# Editing a minibinder for an NADPH-dependent FMN reductase

The starting design is an 85-residue helical minibinder, modelled against an NADPH-dependent FMN reductase from Acidobacteriaceae.

Starting design: SEPKERYLRSKIAILEDIIADFEQQIAQQKALRKQVKAQIKAAGKPDKKLNYKLSQIEKDIETLQDKLNKMQADKAETEKELAAQ

Target: MSTRVVAIVGSYRRGGATDSAVEAILEGARAKGAVTQTFRLKEQHLEFCKNCRACTQLPGEERCKCGQEDDLEPMLVAIDAADAVVLASPVNYYNVTALFRRFLERLLGYTYWPWEQNGPVMRSKLQPRKAVLVATAGMPGFLIPFATGASRALRLAAKMLGAKPVGRMWIGLMAGEQQPMLPARTLERARRLGMRLA

In silico complex, binder last:
């Protein structure tokens, strides 16, 4: 059986460090026979969440659709059919990008949260997918999960999508370069993580 | 409207790609099933490893077929919505 891998990329610009890490992960997965697909959030027509909670009201184990007719549902169809997801964002202002945050806020349909209930609960406790989490920042990579909210945002996105994190890349970048090249060893680690998704 | 029509066409395109992939995987599993059934026949005696392998292939075919059926139904409904635009 062929593994399907979907990447969700929250970078504003093509060809940066975040994009390069994601492509290396996908190359690793394809080397093991995976079919890959990338959604760049900058290129999707996504509205902001209206905070109406309509998608959370009916009981059931399957996600409910958001009533907004934009590119969210096509992306979620692809993710629902996937065996793995790569969730990636550069760090902007100590968190994921606004693009990634907008996408994350649109995932409430995976929860049941009727008006009488104090907080949301996941509609399904199953985690049928694997996730790899990627963040890039102008700080040492080991500091990203401690000095930013990006790790938490990416883990929450994985939880909403029913994906268990099996790998993480916290990539520190040299300041002052518009499109820094990733070290060869970083790209090789990315490829190995991708191989583990297949 | 134009935004809704684009959304529906995008969804159909994604469903078509997934459907084609699952159809190919089902065909591959059916070919493997035929191969394993031939190995069982050639063994001439019950073989636990081959029987287990066959059972797993049958489960995989059933799972893929169920997913395919759901995707085809979703595509058909989406096409009806597009035609109503």
């Amino acid at each position: 059986m062929s593994t399907r891998v979907v990447a969700i990329v929250g970078s504003y610009r093509r060809g940066g460090a975040t994009d390069s890490a994601v492509e290396a992960i996908l190359e690793g997965a394809r080397a093991k026979g995976a079919v890959t697909q990338t959604f760049r959030l900058k290129e999707q027509h996504l509205e902001f969440c209206k905070n109406c909670r309509a998608c959370t009201q009916l009981p059931g184990e399957e996600r409910c659709k958001c009533g907004q007719e934009d590119d969210l549902e096509p992306m979620l169809v692809a993710i629902d059919a996937a065996d793995a997801v790569v969730l990636a964002s550069p760090v902007n202002y100590y968190n994921v990008t606004a693009l990634f945050r907008r996408f994350l806020e649109r995932l409430l349909g995976y929860t049941y949260w009727p008006w009488e209930q104090n907080g949301p609960v996941m509609r399904s406790k199953l985690q049928p997918r694997k996730a790899v989490l990627v963040a890039t920042a102008g700080m040492p990579g080991f500091l990203i999960p401690f000095a930013t909210g990006a790790s938490r945002a990416l883990r929450l996105a994985a939880k909403m999508l029913g994906a268990k994190p099996v790998g993480r890349m916290w990539i520190g970048l040299m300041a002052g370069e518009q499109q820094p090249m990733l070290p060869a060893r970083t790209l090789e680690r990315a490829r190995r993580l991708g191989m583990r998704l297949a | 409207s134009e935004p809704k029509e684009r959304y529906l066409r995008s969804k159909i395109a994604i469903l078509e790609d997934i459907i084609a992939d699952f159809e190919q995987q089902i065909a591959q599993q059916k070919a493997l099933r035929k191969q394993v059934k031939a190995q069982i026949k050639a063994a001439g005696k019950p073989d636990k490893k081959l029987n287990y392998k066959l059972s797993q292939i049958e489960k995989d075919i059933e799972t893929l077929q169920d997913k395919l059926n759901k995707m085809q139904a979703d595509k058909a409904e989406t096409e009806k919505e597009l035609a109503a635009q």

The binder's first helix supplies most of the interface. Near its beginning, K4 and Y7 meet an acidic target loop around E69. In the middle, I14, L15 and I18 cover a nonpolar patch formed by target F39, P74, V77, A78 and A81, while binder D17 and D21 form salt bridges with target R4. From the second helix, D60 and L64 reach target M1.

All structures and binding effects here are computed and would need experiments to confirm them. Each variant is built on and compared with the reference, the best design so far.

## Y7A/D21A

Binder Y7 lies against target E69, D70, E73 and P74, and binder D21 pairs with target R4. Does trimming both to alanine favour or disfavour binding?

Result: It is predicted to do neither, and the reference stays. A7 has no lasting contact, and A21 meets target C52 in a different pose. Because the binder has moved, the tie does not show that the old contacts are dispensable.

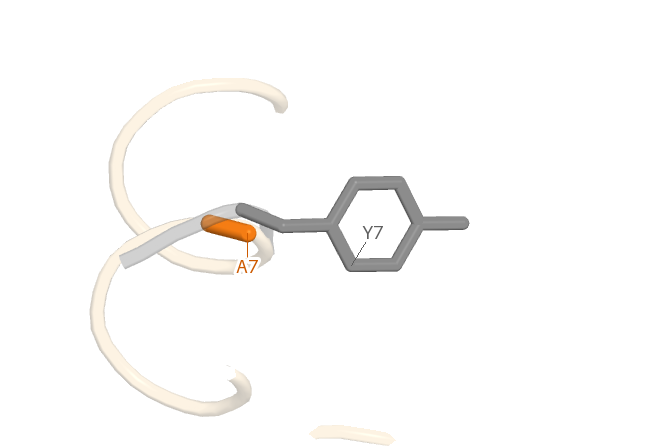
Y7A with the old binder laid onto the new pose, the old side chain gray and the new orange; target residues, blue in close-ups, are too distant to appear. Each close-up shows one of several predicted models, with close polar atoms joined by dashes; the text follows the consensus of the predictions, so the two can differ.

## F22M/D60E

Binder F22 grazes target R4 and A81, and binder D60 rests on target M1. Is F22M/D60E a good or bad idea for binding?

Result: A bad idea; predicted binding drops sharply, and no reliable pose emerges. Losing the aromatic ring or lengthening the acid could be responsible, but the effects are not separated.

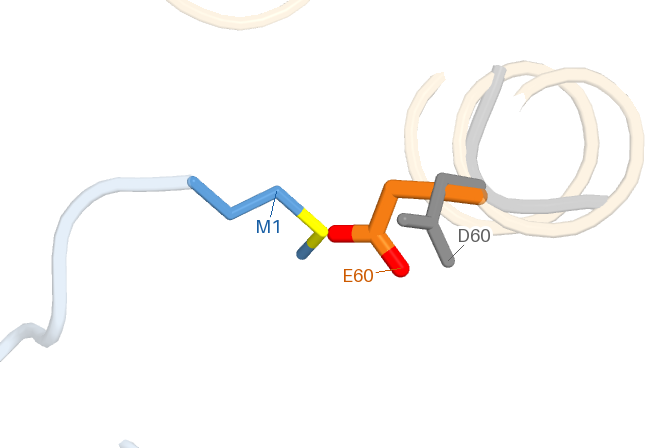
D60E beside target M1, with the variant laid onto the reference pose.

## Y7R/Q29S

Binder Y7 sits along the target's acidic loop, while binder Q29 only brushes target M1. Does Y7R/Q29S bind more tightly than the reference?

Result: No, it is predicted to bind less tightly. R7 hydrogen-bonds to the backbone of target E69 and touches D70 and D71, but leaves E73 and P74. S29 makes no stable contact. Binder E81 also comes near the like-charged target E69, and binder M71 loses target A81. Arginine forms no salt bridge despite its acidic neighbours and may be a poor exchange for the ring, though Q29S could contribute.

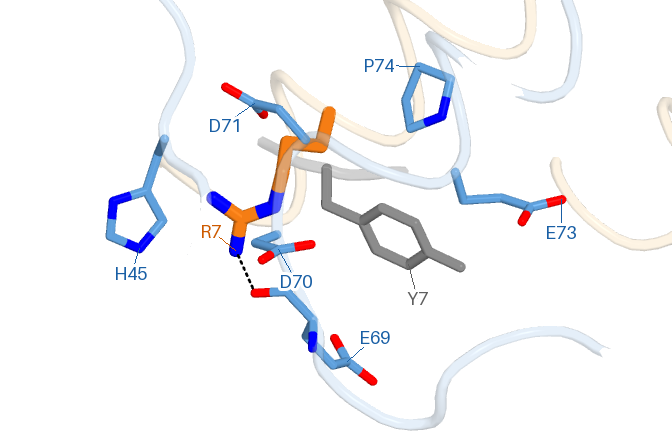
Y7R among target H45, E69, D70, D71, E73 and P74.

## L64F/M71E/D74E

On the binder's second helix, L64 touches target M1, M71 touches target A81, and D74 skims target K65 and V77. What happens to binding with L64F/M71E/D74E?

Result: Computed binding decreases greatly, with no dependable pose. A charge beside nonpolar A81 is a plausible cost, as is a bulky ring at position 64, but no single edit can be blamed.

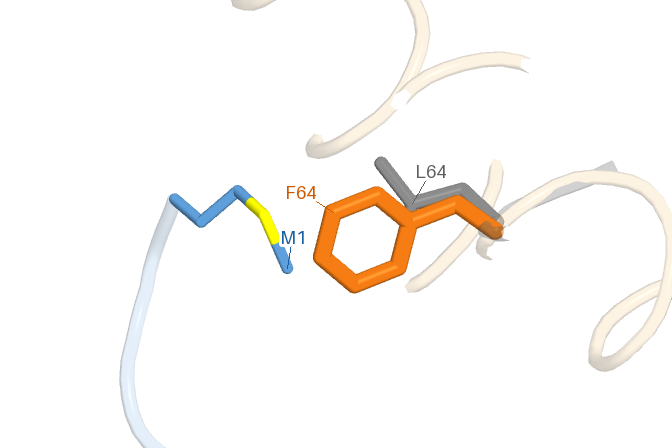
L64F near target M1, with the variant placed on the reference pose.

## F22L

Binder F22 has only marginal contact with target R4 and A81. Does leucine here favour or disfavour binding?

Result: It disfavours binding in the prediction. L22 has no persistent target contact, and binder M71 loses its contact with target A81. This lone edit suggests that the ring matters more than its light touch implies, perhaps by supporting nearby side chains.

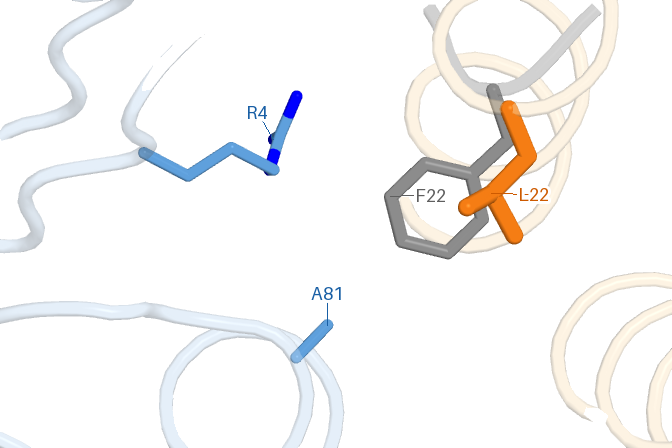
F22L with target R4 and A81.

## K4F/K11Y/L15A

Binder K4 forms a salt bridge with target E69. Binder K11 lies on target E73 and P74, near the like-charged K65, and binder L15 covers target V77. Is K4F/K11Y/L15A a good or bad idea?

Result: A bad idea; modelled binding falls steeply, and the binder cannot be placed with confidence. Giving up a charge pair and shrinking a nonpolar side chain may together outweigh any relief of repulsion from K65.

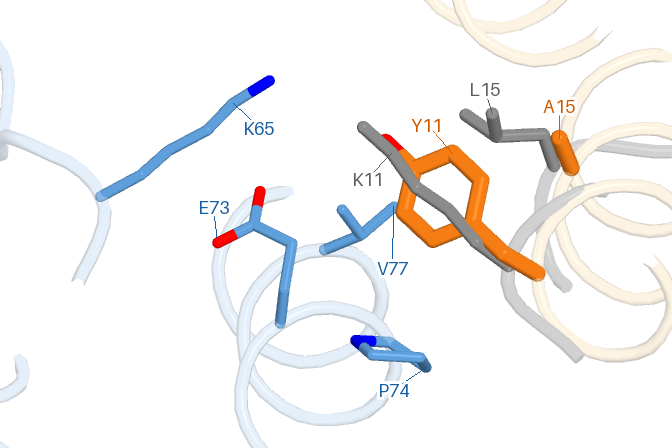
K11Y and L15A overlaid on the reference pose, with target K65, E73, P74 and V77.

## I14F/D60E/L64Y

Binder I14 nestles among target F39, P74 and A78, while binder D60 and L64 contact target M1. Does I14F/D60E/L64Y bind more tightly than the reference?

Result: No, it is expected to bind far less tightly, and its pose is uncertain. Phenylalanine may be too large for the space isoleucine fills. However, D60E and an aromatic residue at position 64 each appear in another large loss, so the cause remains open.

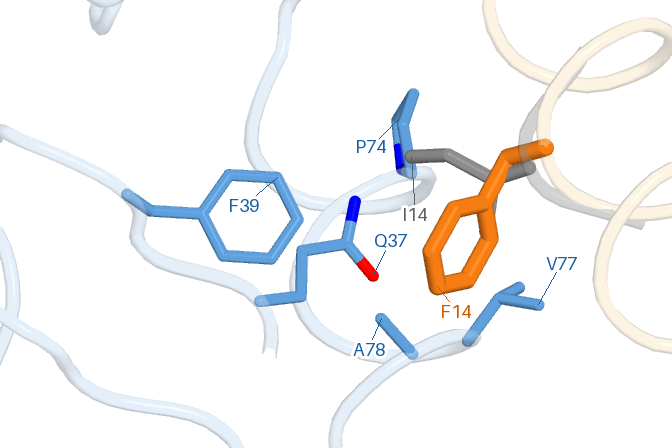
I14F overlaid on the reference pose, with target Q37, F39, P74, V77 and A78.

## D60N

Binder D60 leans on target M1 without forming a salt bridge. What happens to binding when it becomes asparagine?

Result: Predicted binding stays about the same, and the starting design remains the reference. N60 keeps the M1 contact, while binder E81 approaches the like-charged target E69. The charge at position 60 appears to matter little.

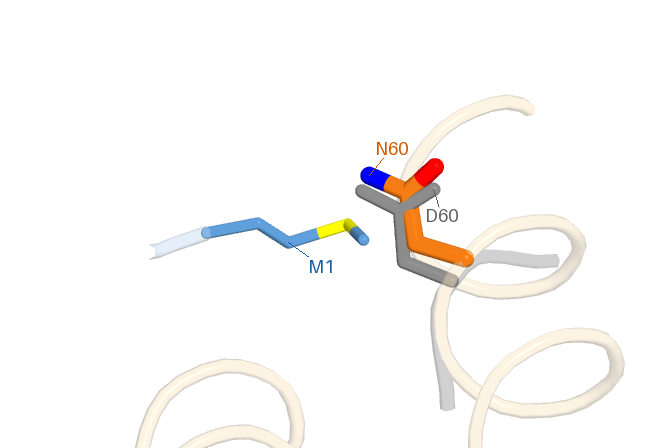
D60N beside target M1.

## S10Y

The small binder residue S10 touches target P74. Does a tyrosine in its place favour or disfavour binding?

Result: It favours predicted binding, and this variant becomes the reference. Y10 keeps target P74, adds contact with D71 and hydrogen-bonds to Q44, although binder Y7 loses target E73. The ring probably covers surface that serine leaves open while carrying its hydroxyl out to a polar partner.

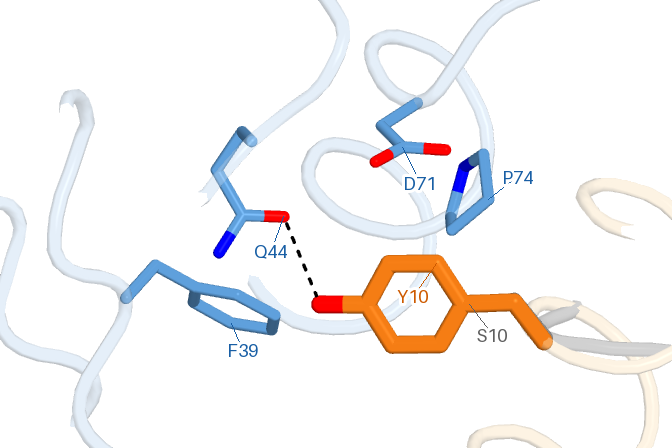
S10Y with target F39, Q44, D71 and P74.

## D60N alongside Y10

In the new reference, binder D60 still rests on target M1. Is D60N a good or bad idea in this setting?

Result: Neither, really. Computed binding holds steady, and the edit is not kept. N60 again touches M1, consistent with a contact that depends more on shape than on charge.

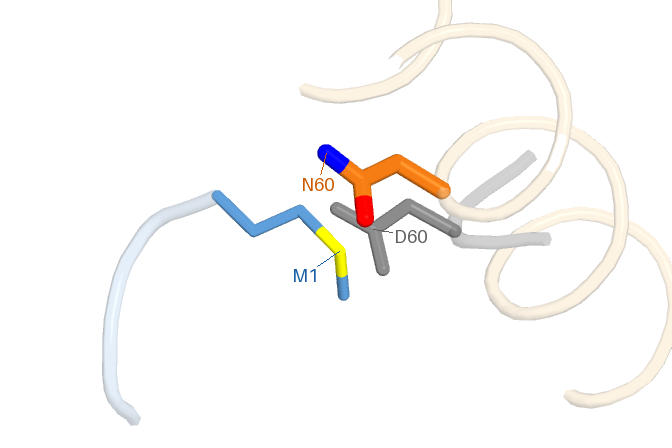
D60N and target M1.

## Y7M/D17Q

Binder Y7 now contacts target E69 and D70, and binder D17 forms a salt bridge with target R4. Does Y7M/D17Q bind more tightly than the reference?

Result: Yes, it is predicted to bind more tightly, and both edits are carried forward. M7 retains target E69 and D70 and also reaches P74. Q17 exchanges the salt bridge for a hydrogen bond to target Q37. Flexible methionine may fit better beside binder Y10, and binder D21 may suffice as a partner for R4, but neither edit is tested alone.

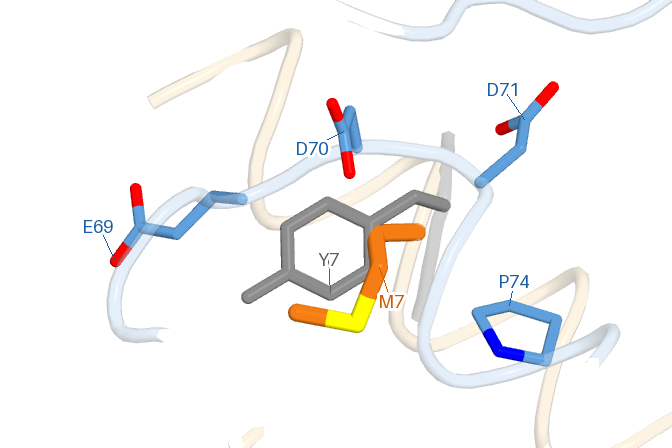
Y7M with target E69, D70, D71 and P74.

## F22Y/A27V/T63V

Binder F22 now lies against target R4, binder A27 has no regular target contact, and binder T63 just reaches target M1. What happens to binding with F22Y/A27V/T63V?

Result: Modelled binding increases, making this the reference. Y22 stays against R4, V27 remains off the interface, and V63 settles onto M1. Binder K4 loses its salt bridge with target E69. Replacing threonine's hydroxyl with a methyl group plausibly suits the nonpolar methionine, though the gain belongs to the edits as a set.

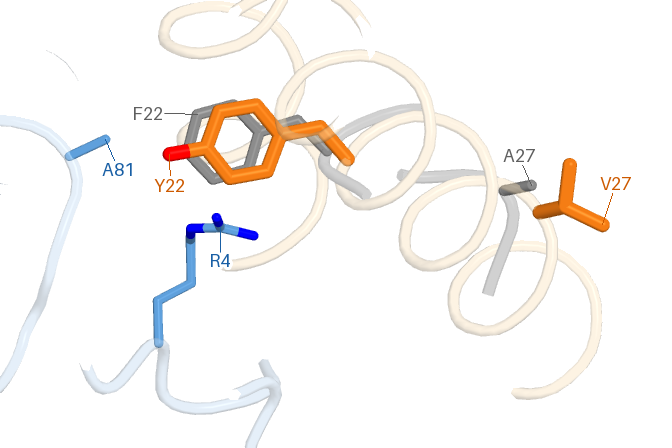
F22Y and A27V, with target R4 and A81.

## I14V/D21V

Binder I14 contacts target F39, P74 and A78, and binder D21 holds the remaining salt bridge to target R4. Does valine at both positions favour or disfavour binding?

Result: It strongly disfavours computed binding, leaving no trustworthy pose. V14 may underfill the nonpolar patch, and V21 cannot balance arginine's charge. The earlier tie involving D21A does not settle which matters, since that variant retains D17 and sits differently.

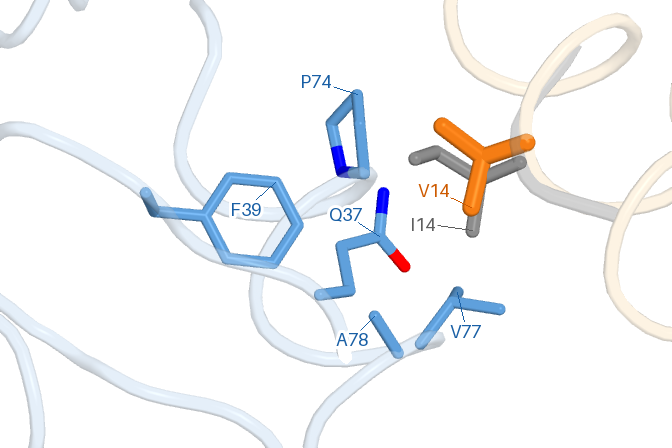
I14V overlaid on the reference pose, with target Q37, F39, P74, V77 and A78.

## R6I/D74E

Binder R6 lies against target H45, hydrogen-bonds to it and forms a salt bridge with target D71. Binder D74 grazes target V77. Is R6I/D74E a good or bad idea?

Result: A bad idea; predicted binding drops. I6 makes no lasting contact, and E74 pairs with target K65 but sits near the like-charged E73. Binder S1 gains a hydrogen bond to target E69, and binder K67 a salt bridge with target D83. These additions apparently fail to offset the lost arginine contacts and the possible repulsion.

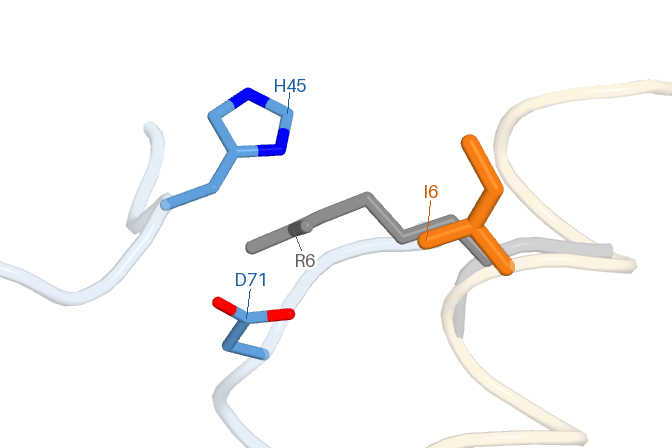
R6I with target H45 and D71.

## R6F/K67A

Binder R6 engages target H45 and D71, whereas binder K67 only skims target M1 and D83. Does R6F/K67A bind more tightly than the reference?

Result: No, predicted binding is far weaker, with no convincing pose. Phenylalanine offers neither arginine's charge nor its hydrogen bonds. Both variants that replace R6 lose ground, which points to its importance, although each carries another edit.

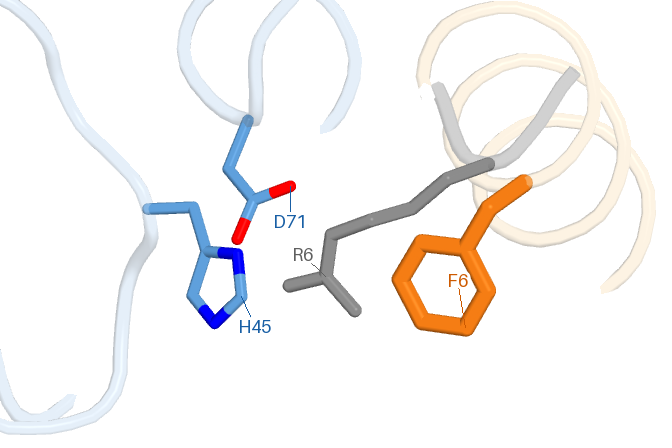
R6F overlaid on the reference pose, beside target H45 and D71.

## S1H/M7Y/I18G

Binder S1 brushes target E69, binder M7 contacts target E69, D70 and P74, and binder I18 covers target A81. What happens to binding with S1H/M7Y/I18G?

Result: Expected binding decreases greatly, no reliable pose is found, and the reference stands. I18G is a likely cause, since glycine removes a nonpolar side chain and tends to destabilise helices. Tyrosine at position 7 is accommodated in earlier designs, but it or S1H could still contribute.

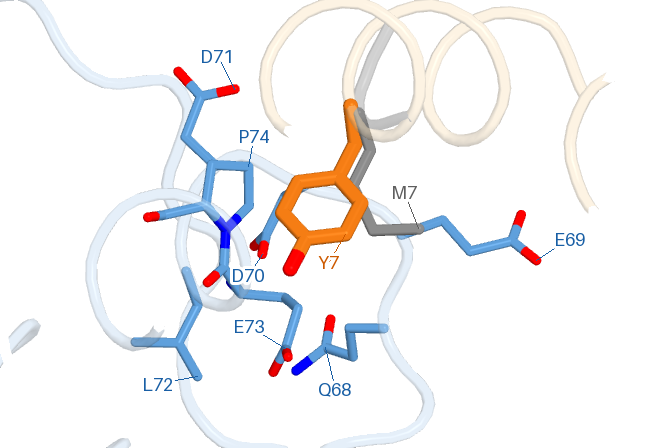
M7Y overlaid on the reference pose, with target residues Q68 through P74.

## The resulting design

The best design overall carries Y7M/S10Y/D17Q/F22Y/A27V/T63V. It is predicted to bind far better than the starting design, and its interface is modelled with confidence.

Final design: SEPKERMLRYKIAILEQIIADYEQQIVQQKALRKQVKAQIKAAGKPDKKLNYKLSQIEKDIEVLQDKLNKMQADKAETEKELAAQ

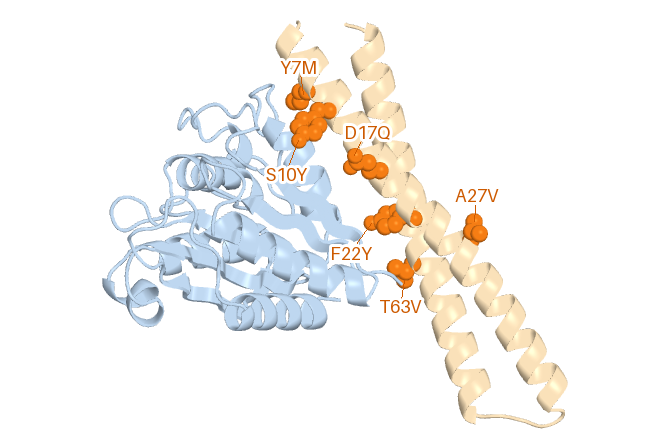
The final complex, with the target pale blue, the binder pale orange and the side chains that differ from the start as orange spheres.

## What does this target want from a binder?

The predictions favour a helix with a nonpolar centre: binder I14 against target F39, P74 and A78, binder L15 against V77, and binder I18 against A81. The clearest single gain is tyrosine at binder position 10, which touches target D71 and P74 and hydrogen-bonds to Q44.

Around that centre, they favour matched polar partners: binder R6 for target H45 and D71, binder Q17 for target Q37, and binder D21 for target R4. An aromatic ring at binder position 22 also suits R4. The best design places methionine at position 7, by target P74 and the acidic loop, and nonpolar V63 and L64 against target M1. Binder position 60 accepts aspartate or asparagine.

The predictions disfavour leucine at binder position 22. With less certainty, because the edits come in groups, they also argue against replacing R6, putting arginine at position 7, resizing I14, stripping back L15 or I18, adding a ring at position 64, or placing an acid at position 71.